An exposed phenylalanine, set among tyrosines and aliphatic side chains, marked the binding site on FliT, a flagellar protein from Clostridium. The site was formed by helices, with acidic and basic residues scattered along it.

Target sequence: MNNEMERYKELSKSMLDALEKEDYDEFDSLLYKRQEIIDSFTENNDSDYFEVLYDKYDIKSIDMKMKRLLRKYIENTKTEIKEYKLKMQSNESYISVKKENINIFSKRV

Starting minibinder, 79 residues: MDEEELEDFLDWLESAFSEEAREKAKEVIEQIRKNLEEFKRLREEGADPEEIDRLYGLPILAEVAKALILAIQAEEEEE

All structures and outcomes here were predictions, with no affinity measurements behind them. The binder laid helix 3 along the site, with its A62 against the target's F27 and its V64 and A65 against the target's I74. From helix 1, binder W12 reached target K78 and I81. Each variant carried mutations in the binder and was compared with the template, the best design at that point.

L61I/A62K, in the middle of helix 3, was predicted to be strongly deleterious. I61 kept target K67 and L70 but lost R71. K62 traded the alanine's contact with target F27 for L31, F105 and a salt bridge to D28, and binder L58 also left F27. A charge beside this aromatic patch may have cost more than the bridge returned, though the two mutations were not separated.

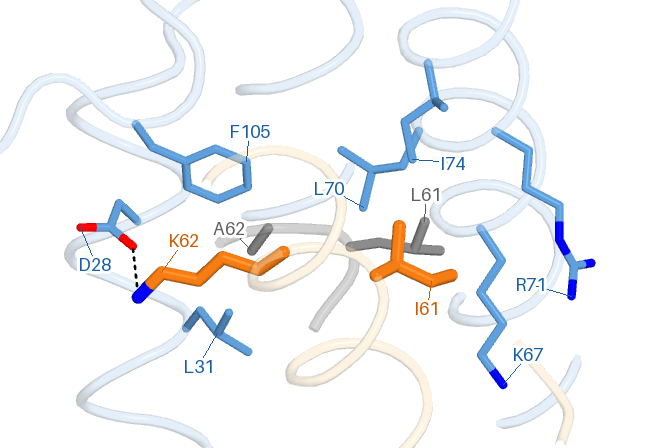
L61I/A62K, with old side chains in gray, new ones in orange, and target residues including D28, L31 and L70 in blue. Throughout, dashed lines are the polar contacts of just the one model drawn; the text goes by what most predictions agree on, which may be fewer bonds.

L58G/A65G was predicted to be deleterious. The leucine had rested on target F27, M66 and K67, and the alanine on Y73 and I74, whereas the glycines only grazed the surface and the binder shifted. Glycine offers no side chain to bury and loosens helices, and either effect could have contributed.

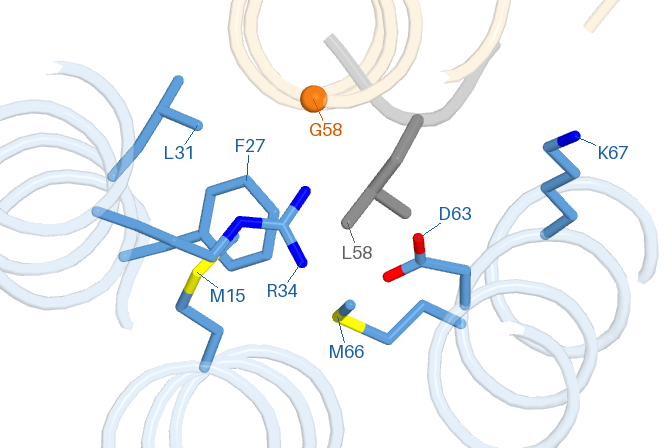
L58G with target F27, M66 and K67.

The prediction for L55I/P59D was neutral. I55 lost the leucine's contact with target I38, and D59 merely brushed target Q35, where the proline had packed. Neither original contact seemed essential, but the starting design remained the template.

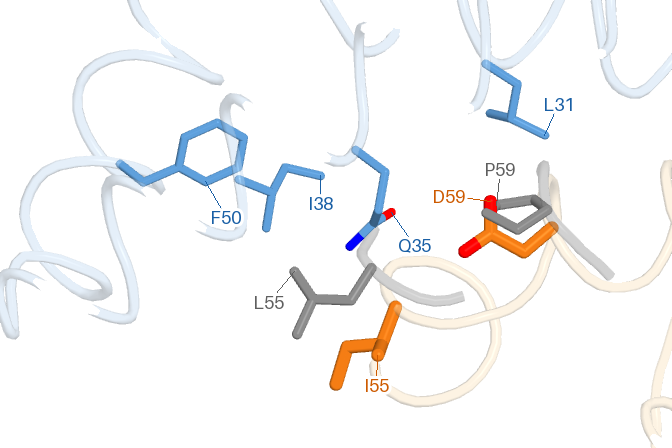
L55I/P59D near target L31, Q35 and I38.

A62I/A65Y was also predicted to be neutral. Both larger side chains kept the alanines' partners and added target Y24 and L70. Meanwhile binder W12 lost target I81 and binder I69 lost target Y73, so there was apparently room for hydrophobic bulk, with the gains perhaps offset elsewhere.

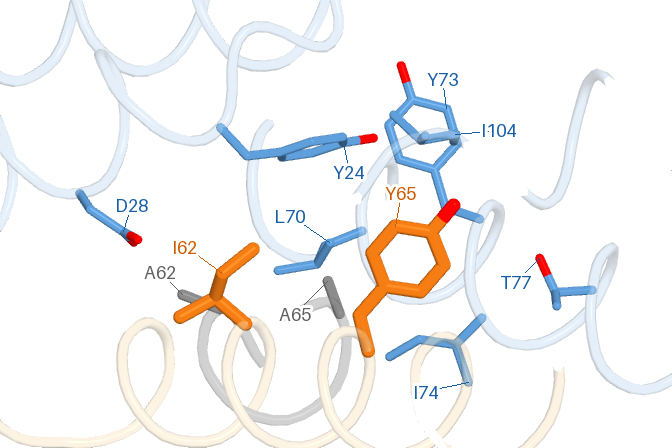
A62I/A65Y among target Y24, L70, Y73 and I74.

For W12Q/A62L, the predicted effect was deleterious. Glutamine hardly reached target K78, where tryptophan had covered both K78 and I81. L62 added target D28 and L31 to its F27 contact, while binder L58 and I69 lost target F27 and Y73, respectively. The missing ring or crowding around position 62 could each have been responsible.

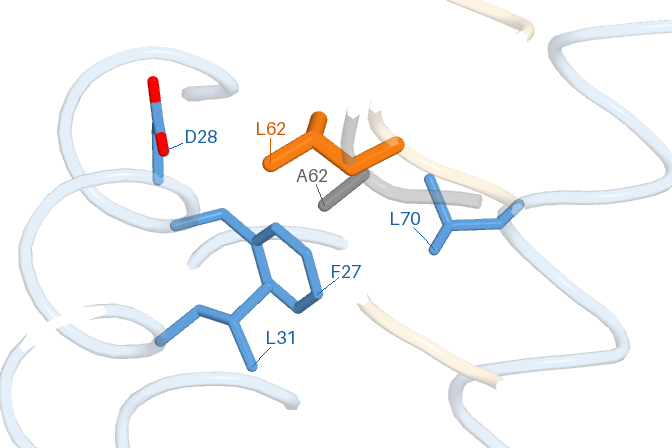
A62L beside target F27, D28 and L31.

L58R/L68P was predicted to be strongly deleterious. The leucines had packed against target F27, M66, K67 and T77, but the variant could not be placed reliably, so its contacts were unknown. A long charged side chain in a largely nonpolar spot and a proline inside helix 3 were both plausible causes.

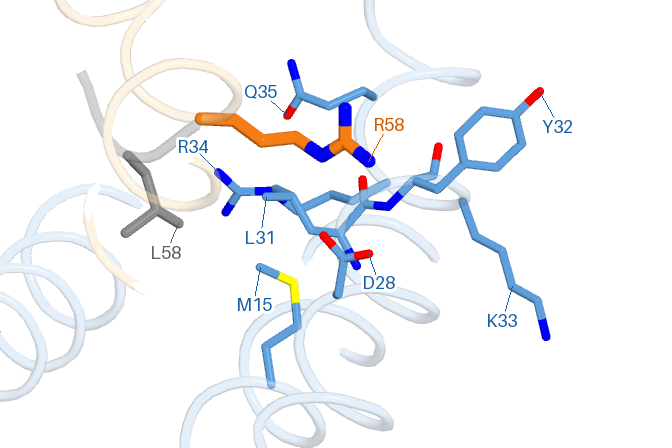
L58R, overlaid on the earlier design's pose, with target L31, R34 and Q35.

L58V/E79N was predicted to be beneficial and became the template. V58 sat against target D63 and M66, giving up the leucine's contacts with F27 and K67. The binder's last residue had no stable partner before or after. A better fit of the compact valine was one reading, but removing a negative charge from the tail could also have helped.

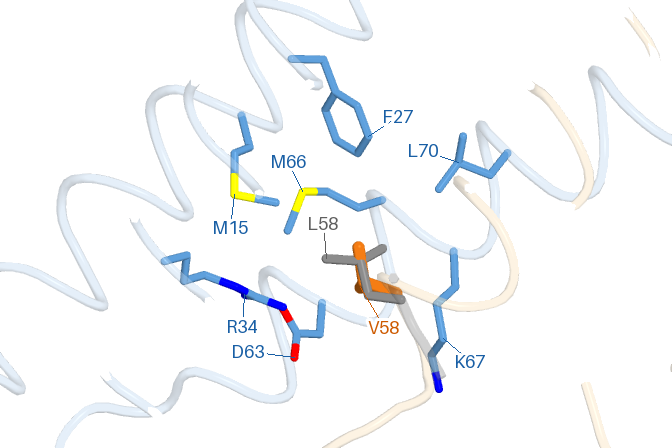
L58V among target F27, D63, M66 and K67.

R54A/V58I came out neutral in the prediction. A54 kept target Y54 but lost the salt bridge to target E51, while I58 added target K67 to the valine's partners. Binder W12 and A62 lost target I81 and F27, and acidic residues of the two chains drew closer. The bridge appeared dispensable, unless isoleucine compensated for it.

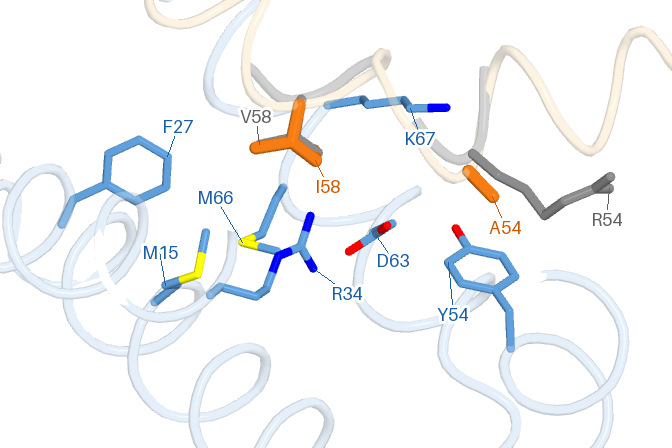
R54A/V58I with target Y54, D63, M66 and K67.

E76K, a single mutation near the end of helix 3, was predicted to be beneficial and was carried forward. The glutamate had only skimmed target K98 and K99. Lysine instead lay against target Y84, and binder N79 gained target M88. Its long aliphatic stem suits an aromatic face and probably helped to seat this end of the helix.

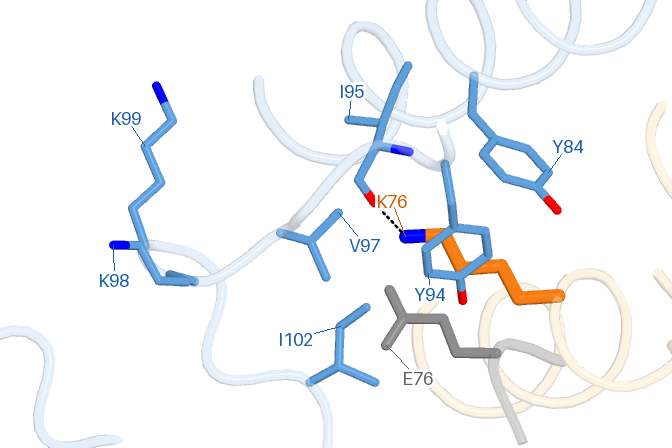
E76K near target Y84, K98 and K99.

On that template, L68H/Q73R was predicted to be deleterious. H68 retained target I74 and T77 but lost K78, and R73 gave up the glutamine's contact with target I102. Binder A65 also left target Y73, although helix 1 gained contacts. The more polar histidine may have suited the surface around I74 less well, but its share was not isolated.

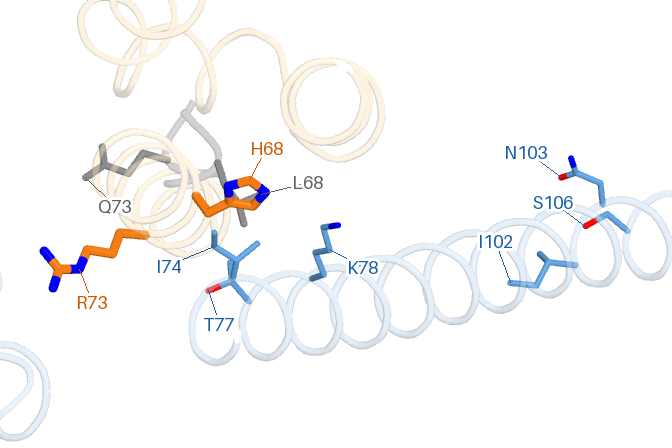
L68H/Q73R with target I74, T77, K78 and I102.

A neutral outcome was predicted for D53N/I69V. Asparagine replaced the salt bridge to target K67 with a hydrogen bond, and valine kept target Y73 while losing I102 and F105. An uncharged polar partner seemed adequate for K67, and these contacts with the target's C-terminal stretch appeared to matter little.

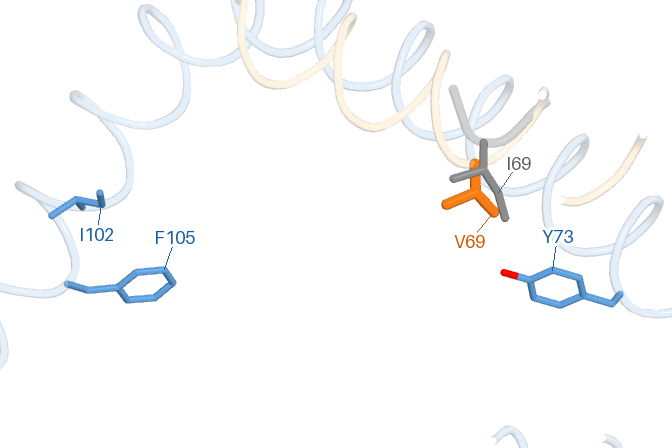
I69V beside target Y73, I102 and F105.

W12Y/A65L was predicted to be beneficial, and both mutations entered the template. Y12 kept target K78 but not I81, while L65 added target Y24 to Y73 and I74. Binder L61 gained target I74 and binder K76 formed a salt bridge to target E80, although binder I69 and N79 lost target Y73 and M88. Leucine plausibly filled the space between the tyrosines. Since the earlier Y65 had also reached Y24 in a neutral variant, shape or the accompanying mutations presumably mattered too.

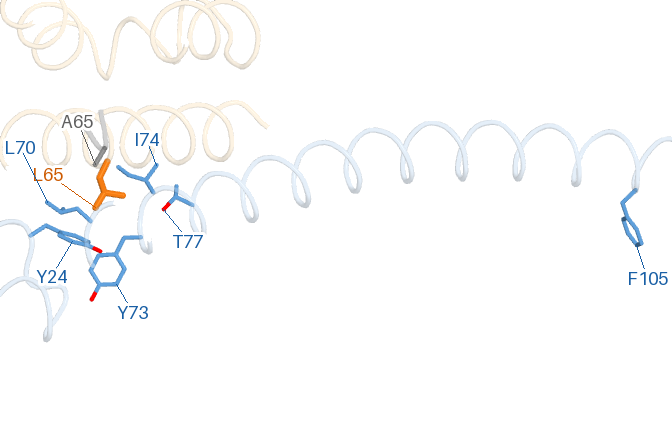
A65L among target Y24, Y73 and I74.

D53E/R54I was predicted to be neutral. E53 preserved the salt bridge to target K67 and also packed against it. I54 kept target Y54 and exchanged the bridge to target E51 for contact with F50, suggesting that nonpolar packing could stand in for the charge pair.

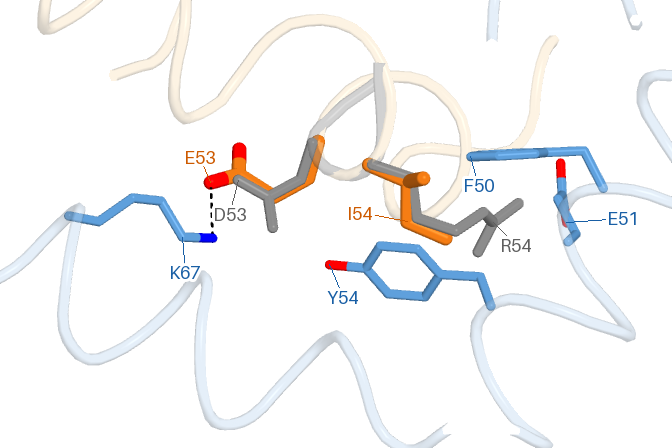
D53E/R54I with target F50, E51, Y54 and K67.

D11E/R54I likewise gave a neutral prediction. Position 11, in helix 1, had no lasting target contact with either acid. I54 again lay on target F50 and Y54, which strengthened the inference that arginine was not required.

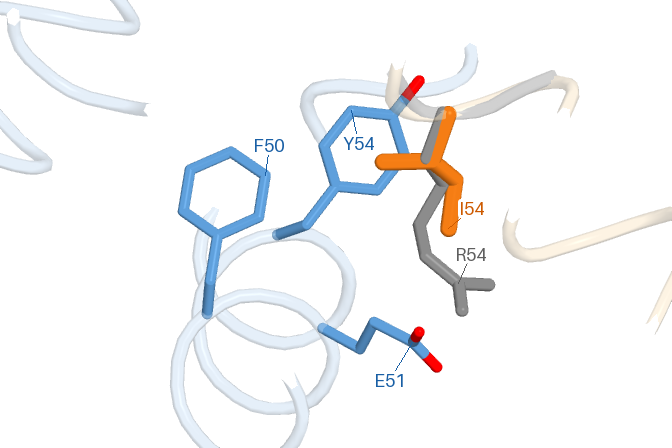
R54I beside target F50, E51 and Y54.

Alone, D53E was predicted to be neutral. The longer acid still paired with target K67, and its additional packing on that lysine brought no evident gain, perhaps because a flexible lysine can accommodate either length.

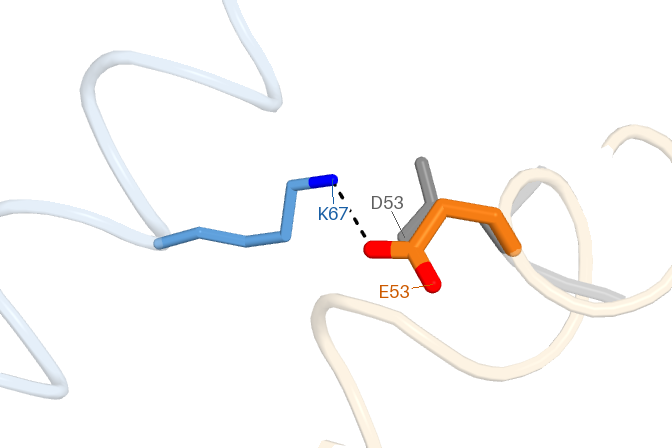
D53E with target K67.

R54G/L65M was predicted to be deleterious. Glycine lost the bridge to target E51 and, unlike alanine or isoleucine, scarcely met target Y54. M65 kept the leucine's partners, but binder L61 lost target I74 and binder K76 lost its bridge to E80. Poorer packing or a looser helix at position 54 could explain this, as could methionine's greater flexibility.

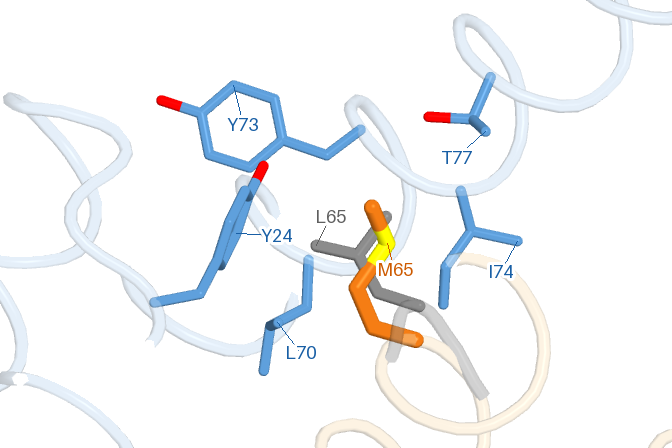
L65M among target Y24, Y73 and I74.

At the binder's C-terminal end, E75W/N79L was predicted to be deleterious. Tryptophan replaced a salt bridge to target K85 with packing on Y84, K85 and M88. Leucine replaced a hydrogen bond to target Y84 with packing on M88. At this edge of the site, polar pairing seemed worth more than added hydrophobic surface.

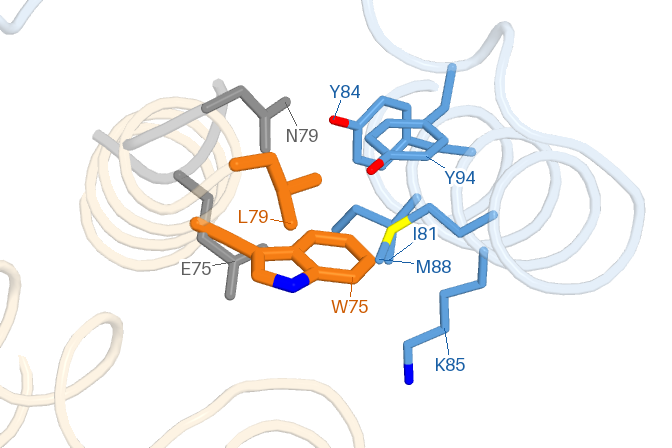
E75W/N79L near target Y84, K85 and M88.

The charge reversal E51K was predicted to be neutral. The binder's glutamate had no stable contact in the template, whereas lysine touched the target's own E51 without forming a salt bridge, and binder N79 regained target M88. The position was probably too peripheral for its charge to count.

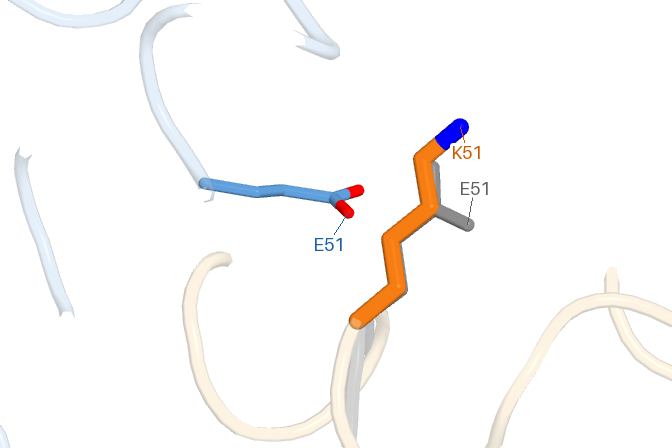
Binder mutation E51K beside target E51.

For D53H/R54W, the predicted effect was neutral. H53 left target K67 for Y54 and K60. W54 spread over target I38, F50, E51 and Y54, with a backbone hydrogen bond to Q35. However, binder E50, K76 and both mutated positions lost their salt bridges, and binder L55 lost target I38, so the new packing may only have balanced the losses.

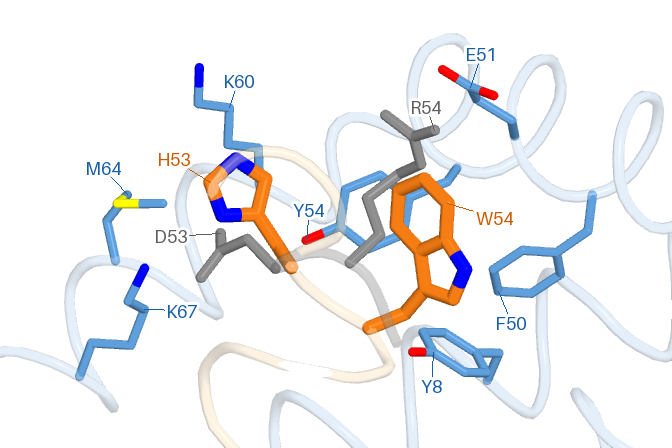
D53H/R54W with target F50, Y54, K60 and K67.

The best design overall was W12Y/L58V/A65L/E76K/E79N. Together these mutations were predicted to be strongly beneficial relative to the start, and the interface was modelled with confidence.

Final sequence: MDEEELEDFLDYLESAFSEEAREKAKEVIEQIRKNLEEFKRLREEGADPEEIDRLYGVPILAEVLKALILAIQAEKEEN

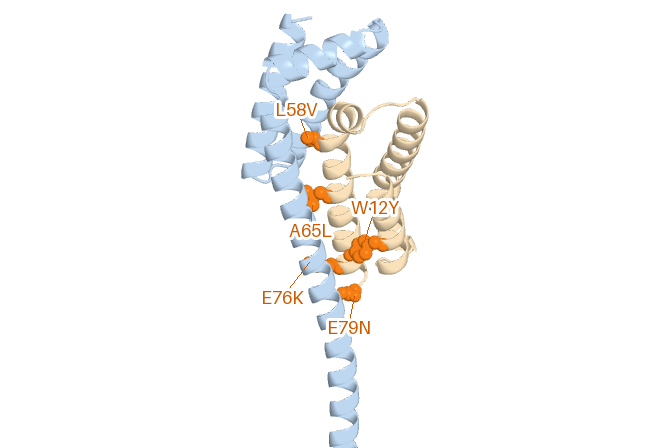
The final complex, with the target in pale blue, the binder in pale orange, and side chains that differ from the start as orange spheres.

The predictions favored an intact helix 3 with a hydrophobic face. On the binder, that meant valine or isoleucine at 58 against target D63 and M66, leucine at 61 and 68 around target I74, alanine at 62 on target F27, and leucine at 65 against target Y24, Y73 and I74. Helix 1 contributed an aromatic residue at 12 against target K78. Most of these preferences were inferred from paired mutations.

Toward the binder's C terminus, the predictions favored polar partners: glutamate at 75 for target K85, asparagine at 79 for target Y84, and lysine at 76 for target Y84 and E80, the only gain traced to a single mutation. Binder positions 51, 53 and 54 tolerated varied side chains. Disfavored variants carried glycine or a new proline in helix 3, positive charge at 58 or 62, glutamine at 12, histidine at 68 together with arginine at 73, or bulky hydrophobic residues in place of the polar contacts at 75 and 79.